# Side-chain replacements in a minibinder against a Cellvibrionales globin

The target was a globin from Cellvibrionales, possibly a single domain of the protein.

Target sequence: MSRPQTPYEILGEDGIRRLCETFYGIMDRAPEARELRAMHGRDLSDITDRLTDYLVGWMGGPPRYAEKHGGVCLTEPHAPYHIGPKVTAQWLWCMERALEEIDASEDVREMLRVPFQRIAQAVQNRDTDDSPRDNPNIIAAG

Starting minibinder sequence: MSERLRRLREFVREELEELKKAGGFFRVEAEVIEKLLNREFNEEAVEELREDLKFLRENPKYFGSEDTEREVRKVIRRLERRLERQ

Structure prediction before any mutation:
Amino acid sequence: MSRPQTPYEILGEDGIRRLCETFYGIMDRAPEARELRAMHGRDLSDITDRLTDYLVGWMGGPPRYAEKHGGVCLTEPHAPYHIGPKVTAQWLWCMERALEEIDASEDVREMLRVPFQRIAQAVQNRDTDDSPRDNPNIIAAG
Amino acid sequence: MSERLRRLREFVREELEELKKAGGFFRVEAEVIEKLLNREFNEEAVEELREDLKFLRENPKYFGSEDTEREVRKVIRRLERRLERQ
């Protein structure tokens, strides 16, 4: 009756760091993530460290992010940005590609699939990418 | 919004603070639910809340200690019971 392993126990801190480095490497090079990449500064090393620390705690490991940064509110830091469905999908695409690239087992990929969607949902703060002027079905004179 | 839905939203907000104390995965899920509560809270939103609680009930064993899982399951049970009365 042993407890199942956490994603942290399966991947380890080194595995989670490799995941995050791979994730941002894919975002940096893939045209499929162009809009998401444009939301980031030139140097991705600090945000890679921050995501690593955050995911360590989130996956069941020690609370590295809280230890270094105090709080861990996920949604407030993203409030100034327009995070709609397109960049949300790009984030998930990059994460799925990163899991594949580090050769993560199918078991840990399945454990993380829906939970990663929940992180992305928590960060998303717009329902559409379109403006009313660009959508012919949005007419002010209803 | 009905007084029934207003009271439900307040109850859920109070229980979410317990999830936030668990940190990590459970704080993320509390923030997802909090966003739902801050939108138009109608009957469709209540159904979405039921789905979110099901997700929480099925996943906590992978993301926390046995003690954390036990405490989170108590919160989820209280929330689900309240929703059954709606």

None of these binders was made or assayed; all structures and effects on binding are predictions.

## Variant 1: F55W

F55W, in binder helix 3, left predicted binding essentially unchanged. Tryptophan lay against target Val114, Pro115 and Arg118, as phenylalanine had, while the salt bridge from binder Glu69 to target Arg3 was lost. The starting sequence remained the working design.

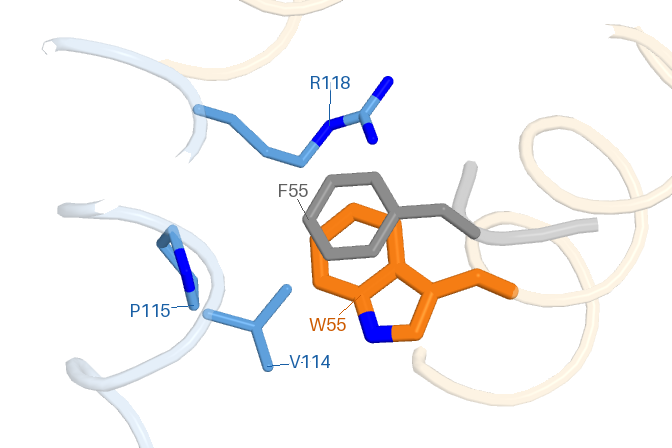
F55W, with the old side chain in gray, the new one in orange, and target Val114, Pro115 and Arg118 in blue. Throughout, dashed lines are the polar contacts of just the one model drawn; the text goes by what most predictions agree on, which may be fewer bonds.

## Variant 2: E31F/V32A

With E31F/V32A in helix 2, the modelled interface deteriorated sharply. Binder Glu31 had hydrogen-bonded to the backbone of target Leu74 and Thr75, and binder Val32 had rested against target Arg118, Gln121 and Ala122. The variant could not be placed reliably. A phenyl ring cannot form those hydrogen bonds and alanine offers less surface, so either replacement may have contributed.

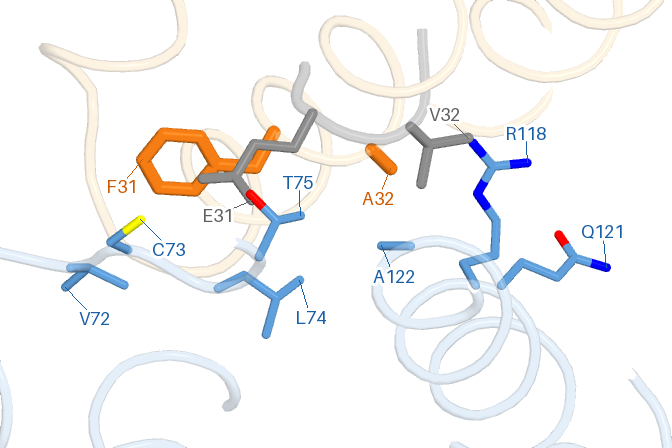
E31F/V32A with target Val72 to Thr75, Arg118, Gln121 and Ala122.

## Variant 3: K61P

The helix 3 variant K61P was predicted to bind far worse. Binder Lys61 had contacted target Pro4 and hydrogen-bonded through its backbone to target Arg3. Proline restricts the backbone and lacks an amide hydrogen, so it may have distorted this segment, although no dependable complex emerged to show this.

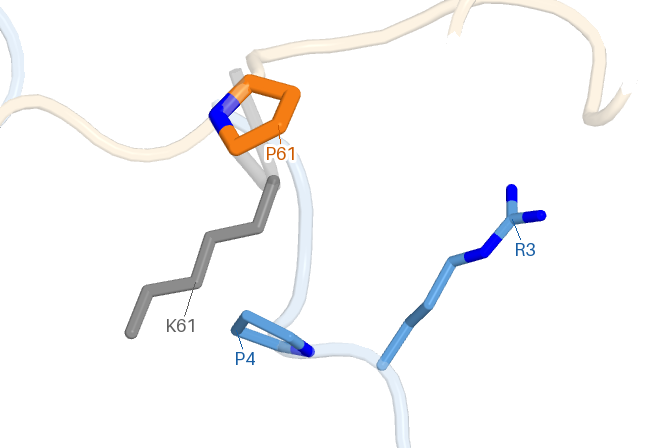
K61P with target Arg3 and Pro4.

## Variant 4: E31W/F63M

E31W/F63M greatly reduced predicted binding and left the binding mode uncertain. Binder Phe63, in a loop, had nestled among target Pro7, Met59, Leu112 and Pro115. Flexible methionine may have filled this hydrophobic patch less well, but its effect could not be separated from removal of the binder's hydrogen-bonding Glu31.

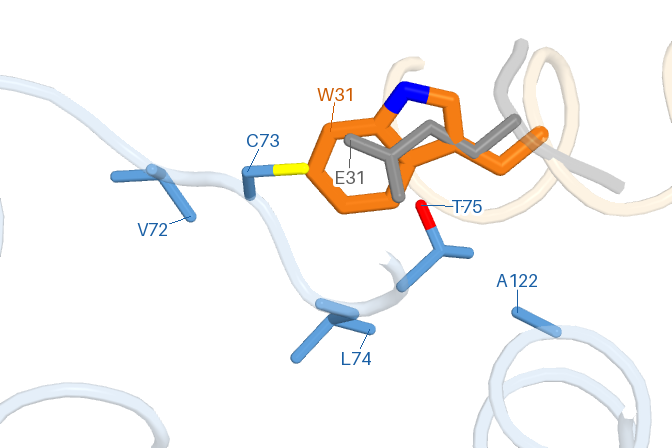
E31W with target Val72 to Thr75 and Ala122.

## Variant 5: Y62I/E69Q

Predicted binding was reduced by Y62I/E69Q. Tyr62 in binder helix 3 had covered target Pro4 and Met111, while Glu69 in binder helix 4 had paired with target Arg3. The new contacts were uncertain; losing the ring, the charge or both could account for the result.

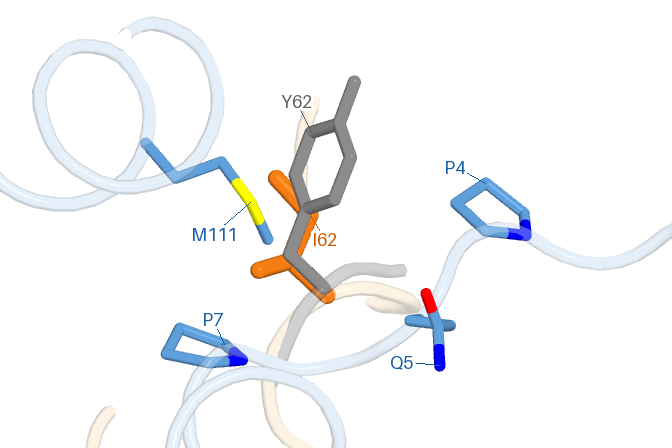
Y62I with target Pro4, Gln5, Pro7 and Met111.

## Variant 6: F25D

The modelled interface deteriorated severely with F25D in helix 2. Binder Phe25 had packed against target Trp58 and Pro115, whereas the variant found no convincing position. A short, charged side chain probably suited this nonpolar surface poorly.

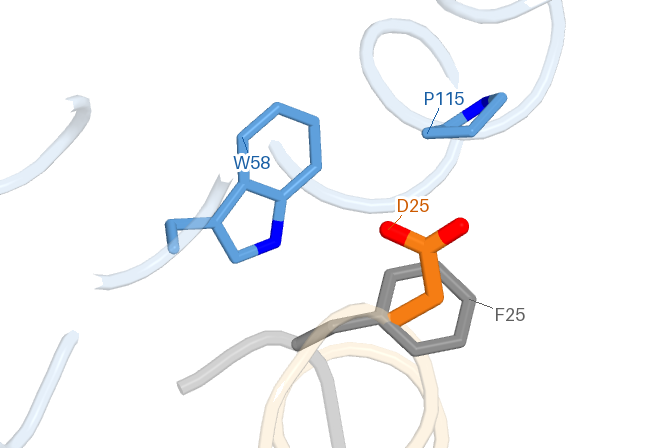
F25D with target Trp58 and Pro115.

## Variant 7: V28A/I33F

The helix 2 variant V28A/I33F was predicted to bind far better and became the working design. Binder Val28 had pressed against target Trp58, Leu74 and Ile119; alanine only grazed these and target Tyr54. Binder Ile33 had made no persistent target contact, and phenylalanine merely brushed target Arg118.

Packing was also lost between binder Glu31 and target Thr75, and between binder Val32 and target Gln121 and Ala122, so the contacts did not explain the gain. Alanine may have relieved crowding, or phenylalanine may have steadied the helix, but neither was examined alone.

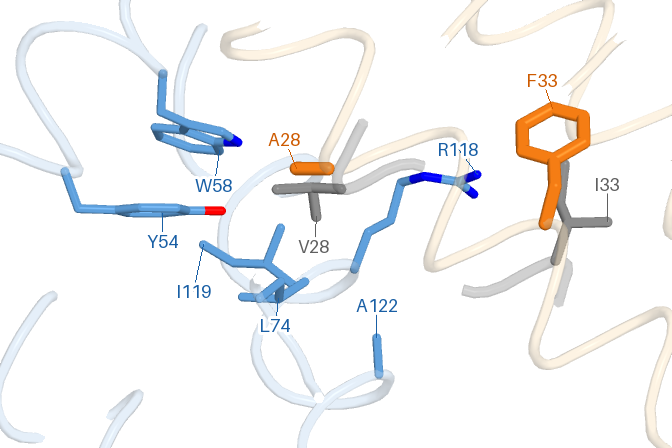
V28A/I33F with target Tyr54, Trp58, Leu74, Arg118, Ile119 and Ala122.

## Variant 8: F25Q

F25Q strongly reduced predicted binding relative to the new working design. Glutamine scarcely reached target Trp58 and Pro115, where phenylalanine had packed, and binder Glu69 lost its salt bridge to target Arg3. Since neutral glutamine and charged aspartate were both costly here, the missing hydrophobic ring was the likely common cause.

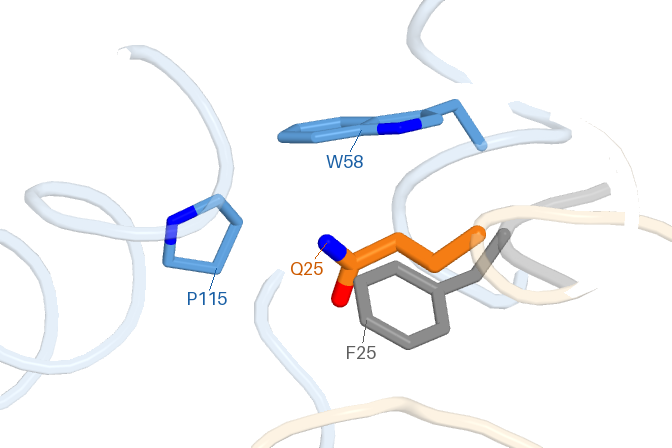
F25Q with target Trp58 and Pro115.

## Variant 9: E29K

With E29K in helix 2, the design was predicted to bind much worse. Binder Glu29 had lain against target Arg118 and formed a salt bridge with it. No reliable arrangement was found for the variant, plausibly because charge reversal turned attraction into repulsion.

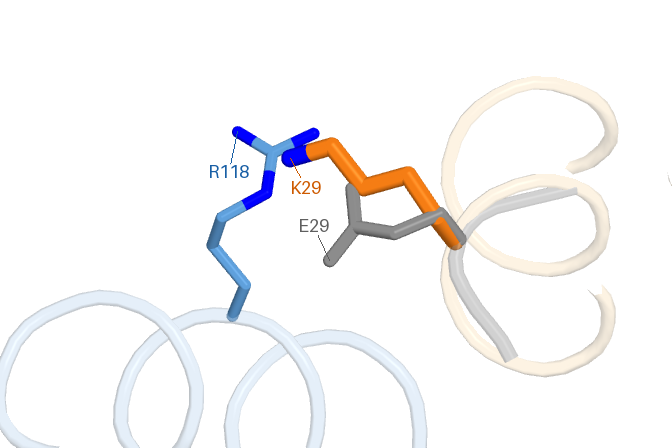
E29K, superimposed on the earlier design's pose, with target Arg118.

## Variant 10: K35N/D52W

K35N/D52W caused a large deterioration in the modelled interface. Lys35 in binder helix 2 had contacted target Ala122 and hydrogen-bonded to the target backbone at Ala122 and Gln124; the shorter asparagine only skimmed target Thr75. In binder helix 3, replacing Asp52 exchanged a salt bridge with target Arg118 for a marginal contact.

Binder Val32 also traded target Arg118 for Ala122, and binder Glu31 lost its hydrogen bond to the target Thr75 backbone. The loss of polar anchors at either replaced position could have been responsible.

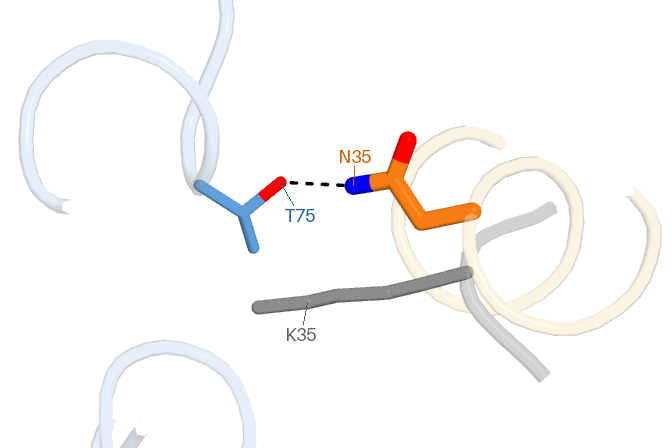
K35N with target Thr75, the old binder superimposed on the new pose.

## Variant 11: E31R/K35S

Predicted binding was greatly reduced by E31R/K35S, and the complex was poorly defined. Binder Glu31 had engaged target Cys73 to Thr75, and binder Lys35 the target backbone at Ala122 and Gln124. Arginine cannot accept hydrogen bonds as glutamate does, and serine lacks lysine's reach, so both attachments may have suffered.

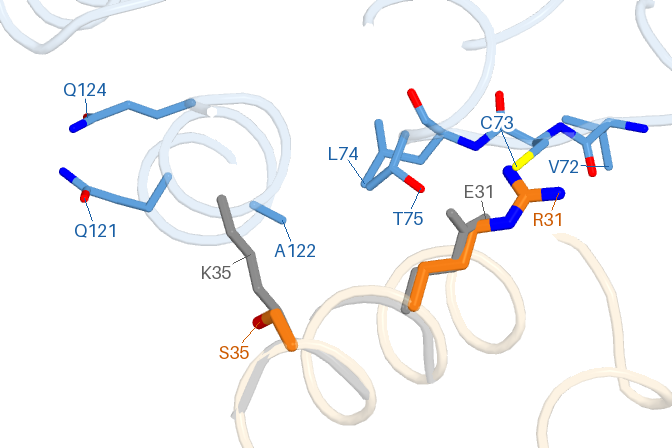
E31R/K35S, superimposed on the earlier design's pose, with target Val72 to Thr75, Gln121, Ala122 and Gln124.

## Variant 12: D52W

The variant carrying D52W alone was predicted to bind worse. The salt bridge to target Arg118 again gave way to a glancing contact. Binder Val32 gained packing against target Ala122, but binder Glu66 and Glu69 lost their interactions with target Arg3. The penalty was smaller than for K35N/D52W, suggesting that K35N had added its own cost.

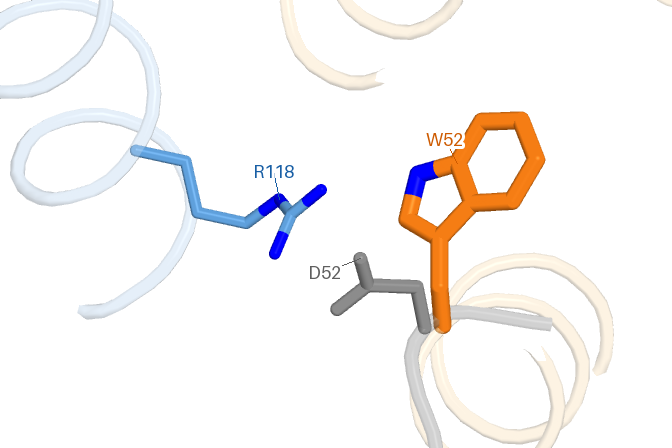
D52W with target Arg118.

## Variant 13: K35L/G64R

The modelled interface deteriorated with K35L/G64R. Binder Leu35 sat against target Thr75 and Ala122 without lysine's hydrogen bonds. In the binder loop, Gly64 had made a backbone hydrogen bond to target Arg3, whereas arginine only brushed target Arg3, Pro4 and Thr6. Binder Phe63 gained contact with target Leu112, but binder Glu69 lost its salt bridge. Added packing apparently did not offset the polar losses.

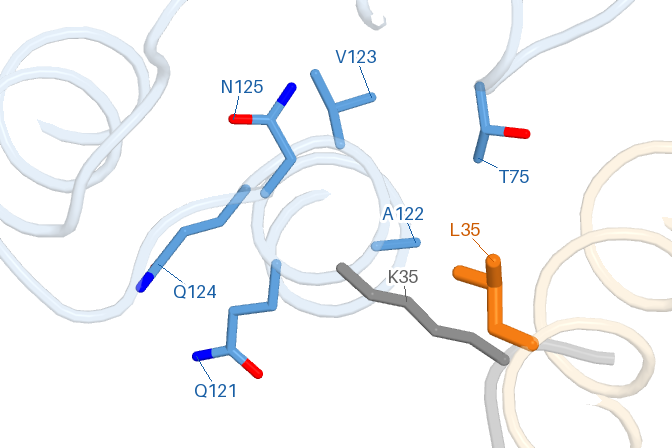
K35L with target Thr75 and Gln121 to Asn125.

## Variant 14: R27Y

R27Y, in helix 2, improved predicted binding and entered the working design. Binder Arg27 had contacted target Val72 and hydrogen-bonded to its backbone. Tyrosine gave up that bond but covered target Val72 and Cys73, and binder Glu31 regained packing against target Thr75. The ring probably fitted this largely nonpolar stretch of loop more closely.

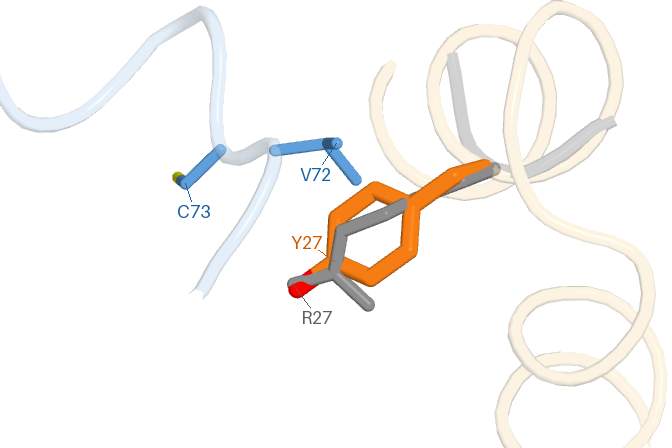
R27Y with target Val72 and Cys73.

## Variant 15: F55W/N59Q

With F55W/N59Q in helix 3, the modelled interface improved, and both replacements were kept. Binder Trp55 retained phenylalanine's contacts with target Val114, Pro115 and Arg118, and binder Phe63 gained packing against target Leu112. Neither asparagine nor glutamine at binder position 59 contacted the target steadily. F55W alone had been neutral in the starting design, so the gain could have reflected N59Q, the combination or the replacements adopted since.

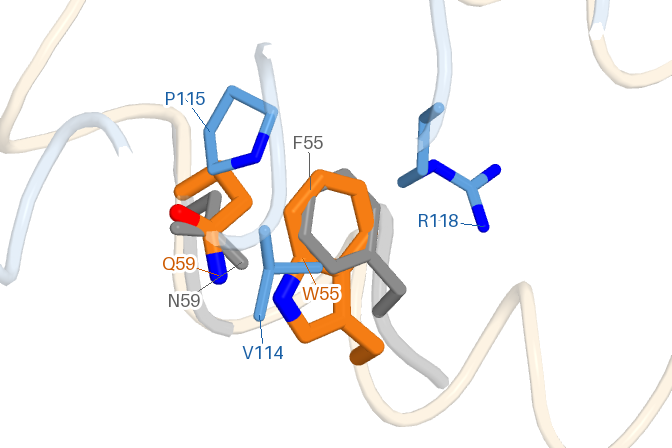
F55W/N59Q with target Val114, Pro115 and Arg118.

## Variant 16: K61W/E69G

K61W/E69G reduced predicted binding and was not retained. Binder Lys61 had touched target Pro4, and binder Glu69 had paired with target Arg3; neither new residue held a target contact. Binder Tyr62 also lost packing against target Met111, as did binder Phe63 against target Leu112 and Pro115, suggesting that this whole region had loosened.

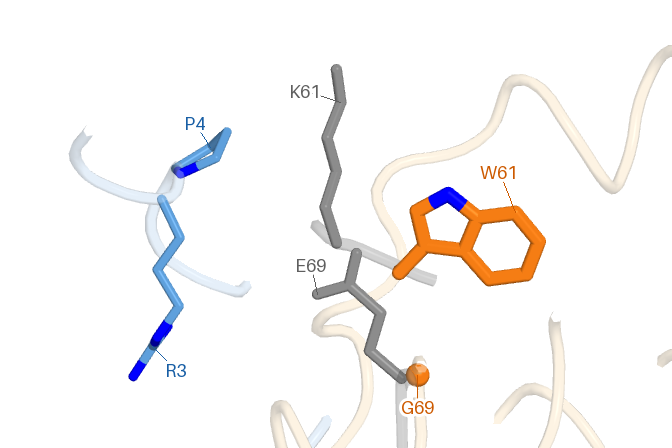
K61W/E69G with target Arg3 and Pro4.

## Final design: R27Y/V28A/I33F/F55W/N59Q

Variant 15 was the best design overall. Its interface was modelled with confidence, and it was predicted to bind far better than the starting minibinder.

Final sequence: MSERLRRLREFVREELEELKKAGGFFYAEAEVFEKLLNREFNEEAVEELREDLKWLREQPKYFGSEDTEREVRKVIRRLERRLERQ

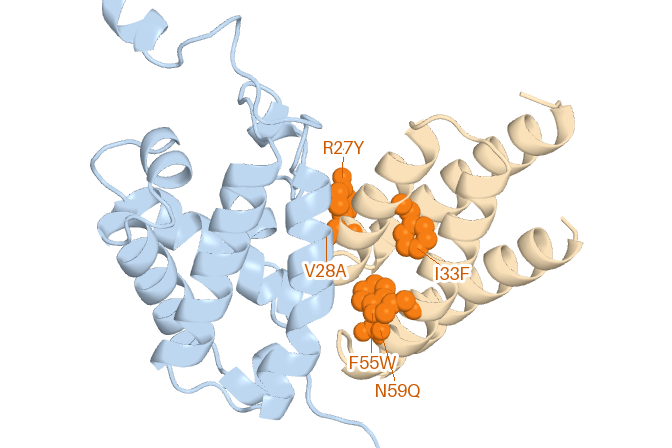
The final complex, with the target in pale blue, the binder in pale orange and side chains that differ from the start as orange spheres.

## What the predictions favored

The predictions favored aromatic binder residues over the target's nonpolar patches: Phe25 on target Trp58 and Pro115, Tyr27 on target Val72 and Cys73, and phenylalanine or tryptophan at position 55 on target Val114, Pro115 and Arg118. Binder Tyr62 and Phe63 also appeared worth keeping, although each was changed only alongside another residue. The largest gain came from pairing a small side chain at binder position 28 with phenylalanine at 33.

Around this packing, the models preferred binder Glu29 and Asp52 opposite target Arg118. Paired replacements also supported binder Glu31 and Lys35 as hydrogen-bond partners for the target backbone and, more tentatively, binder Lys61, Gly64 and Glu69 near target Arg3 and Pro4. The changes predicted to be worth avoiding in the binder were polar residues at 25, a positive charge at 29, tryptophan at 52, proline at 61, and replacements that sacrificed the hydrogen bonds at 31 or 35.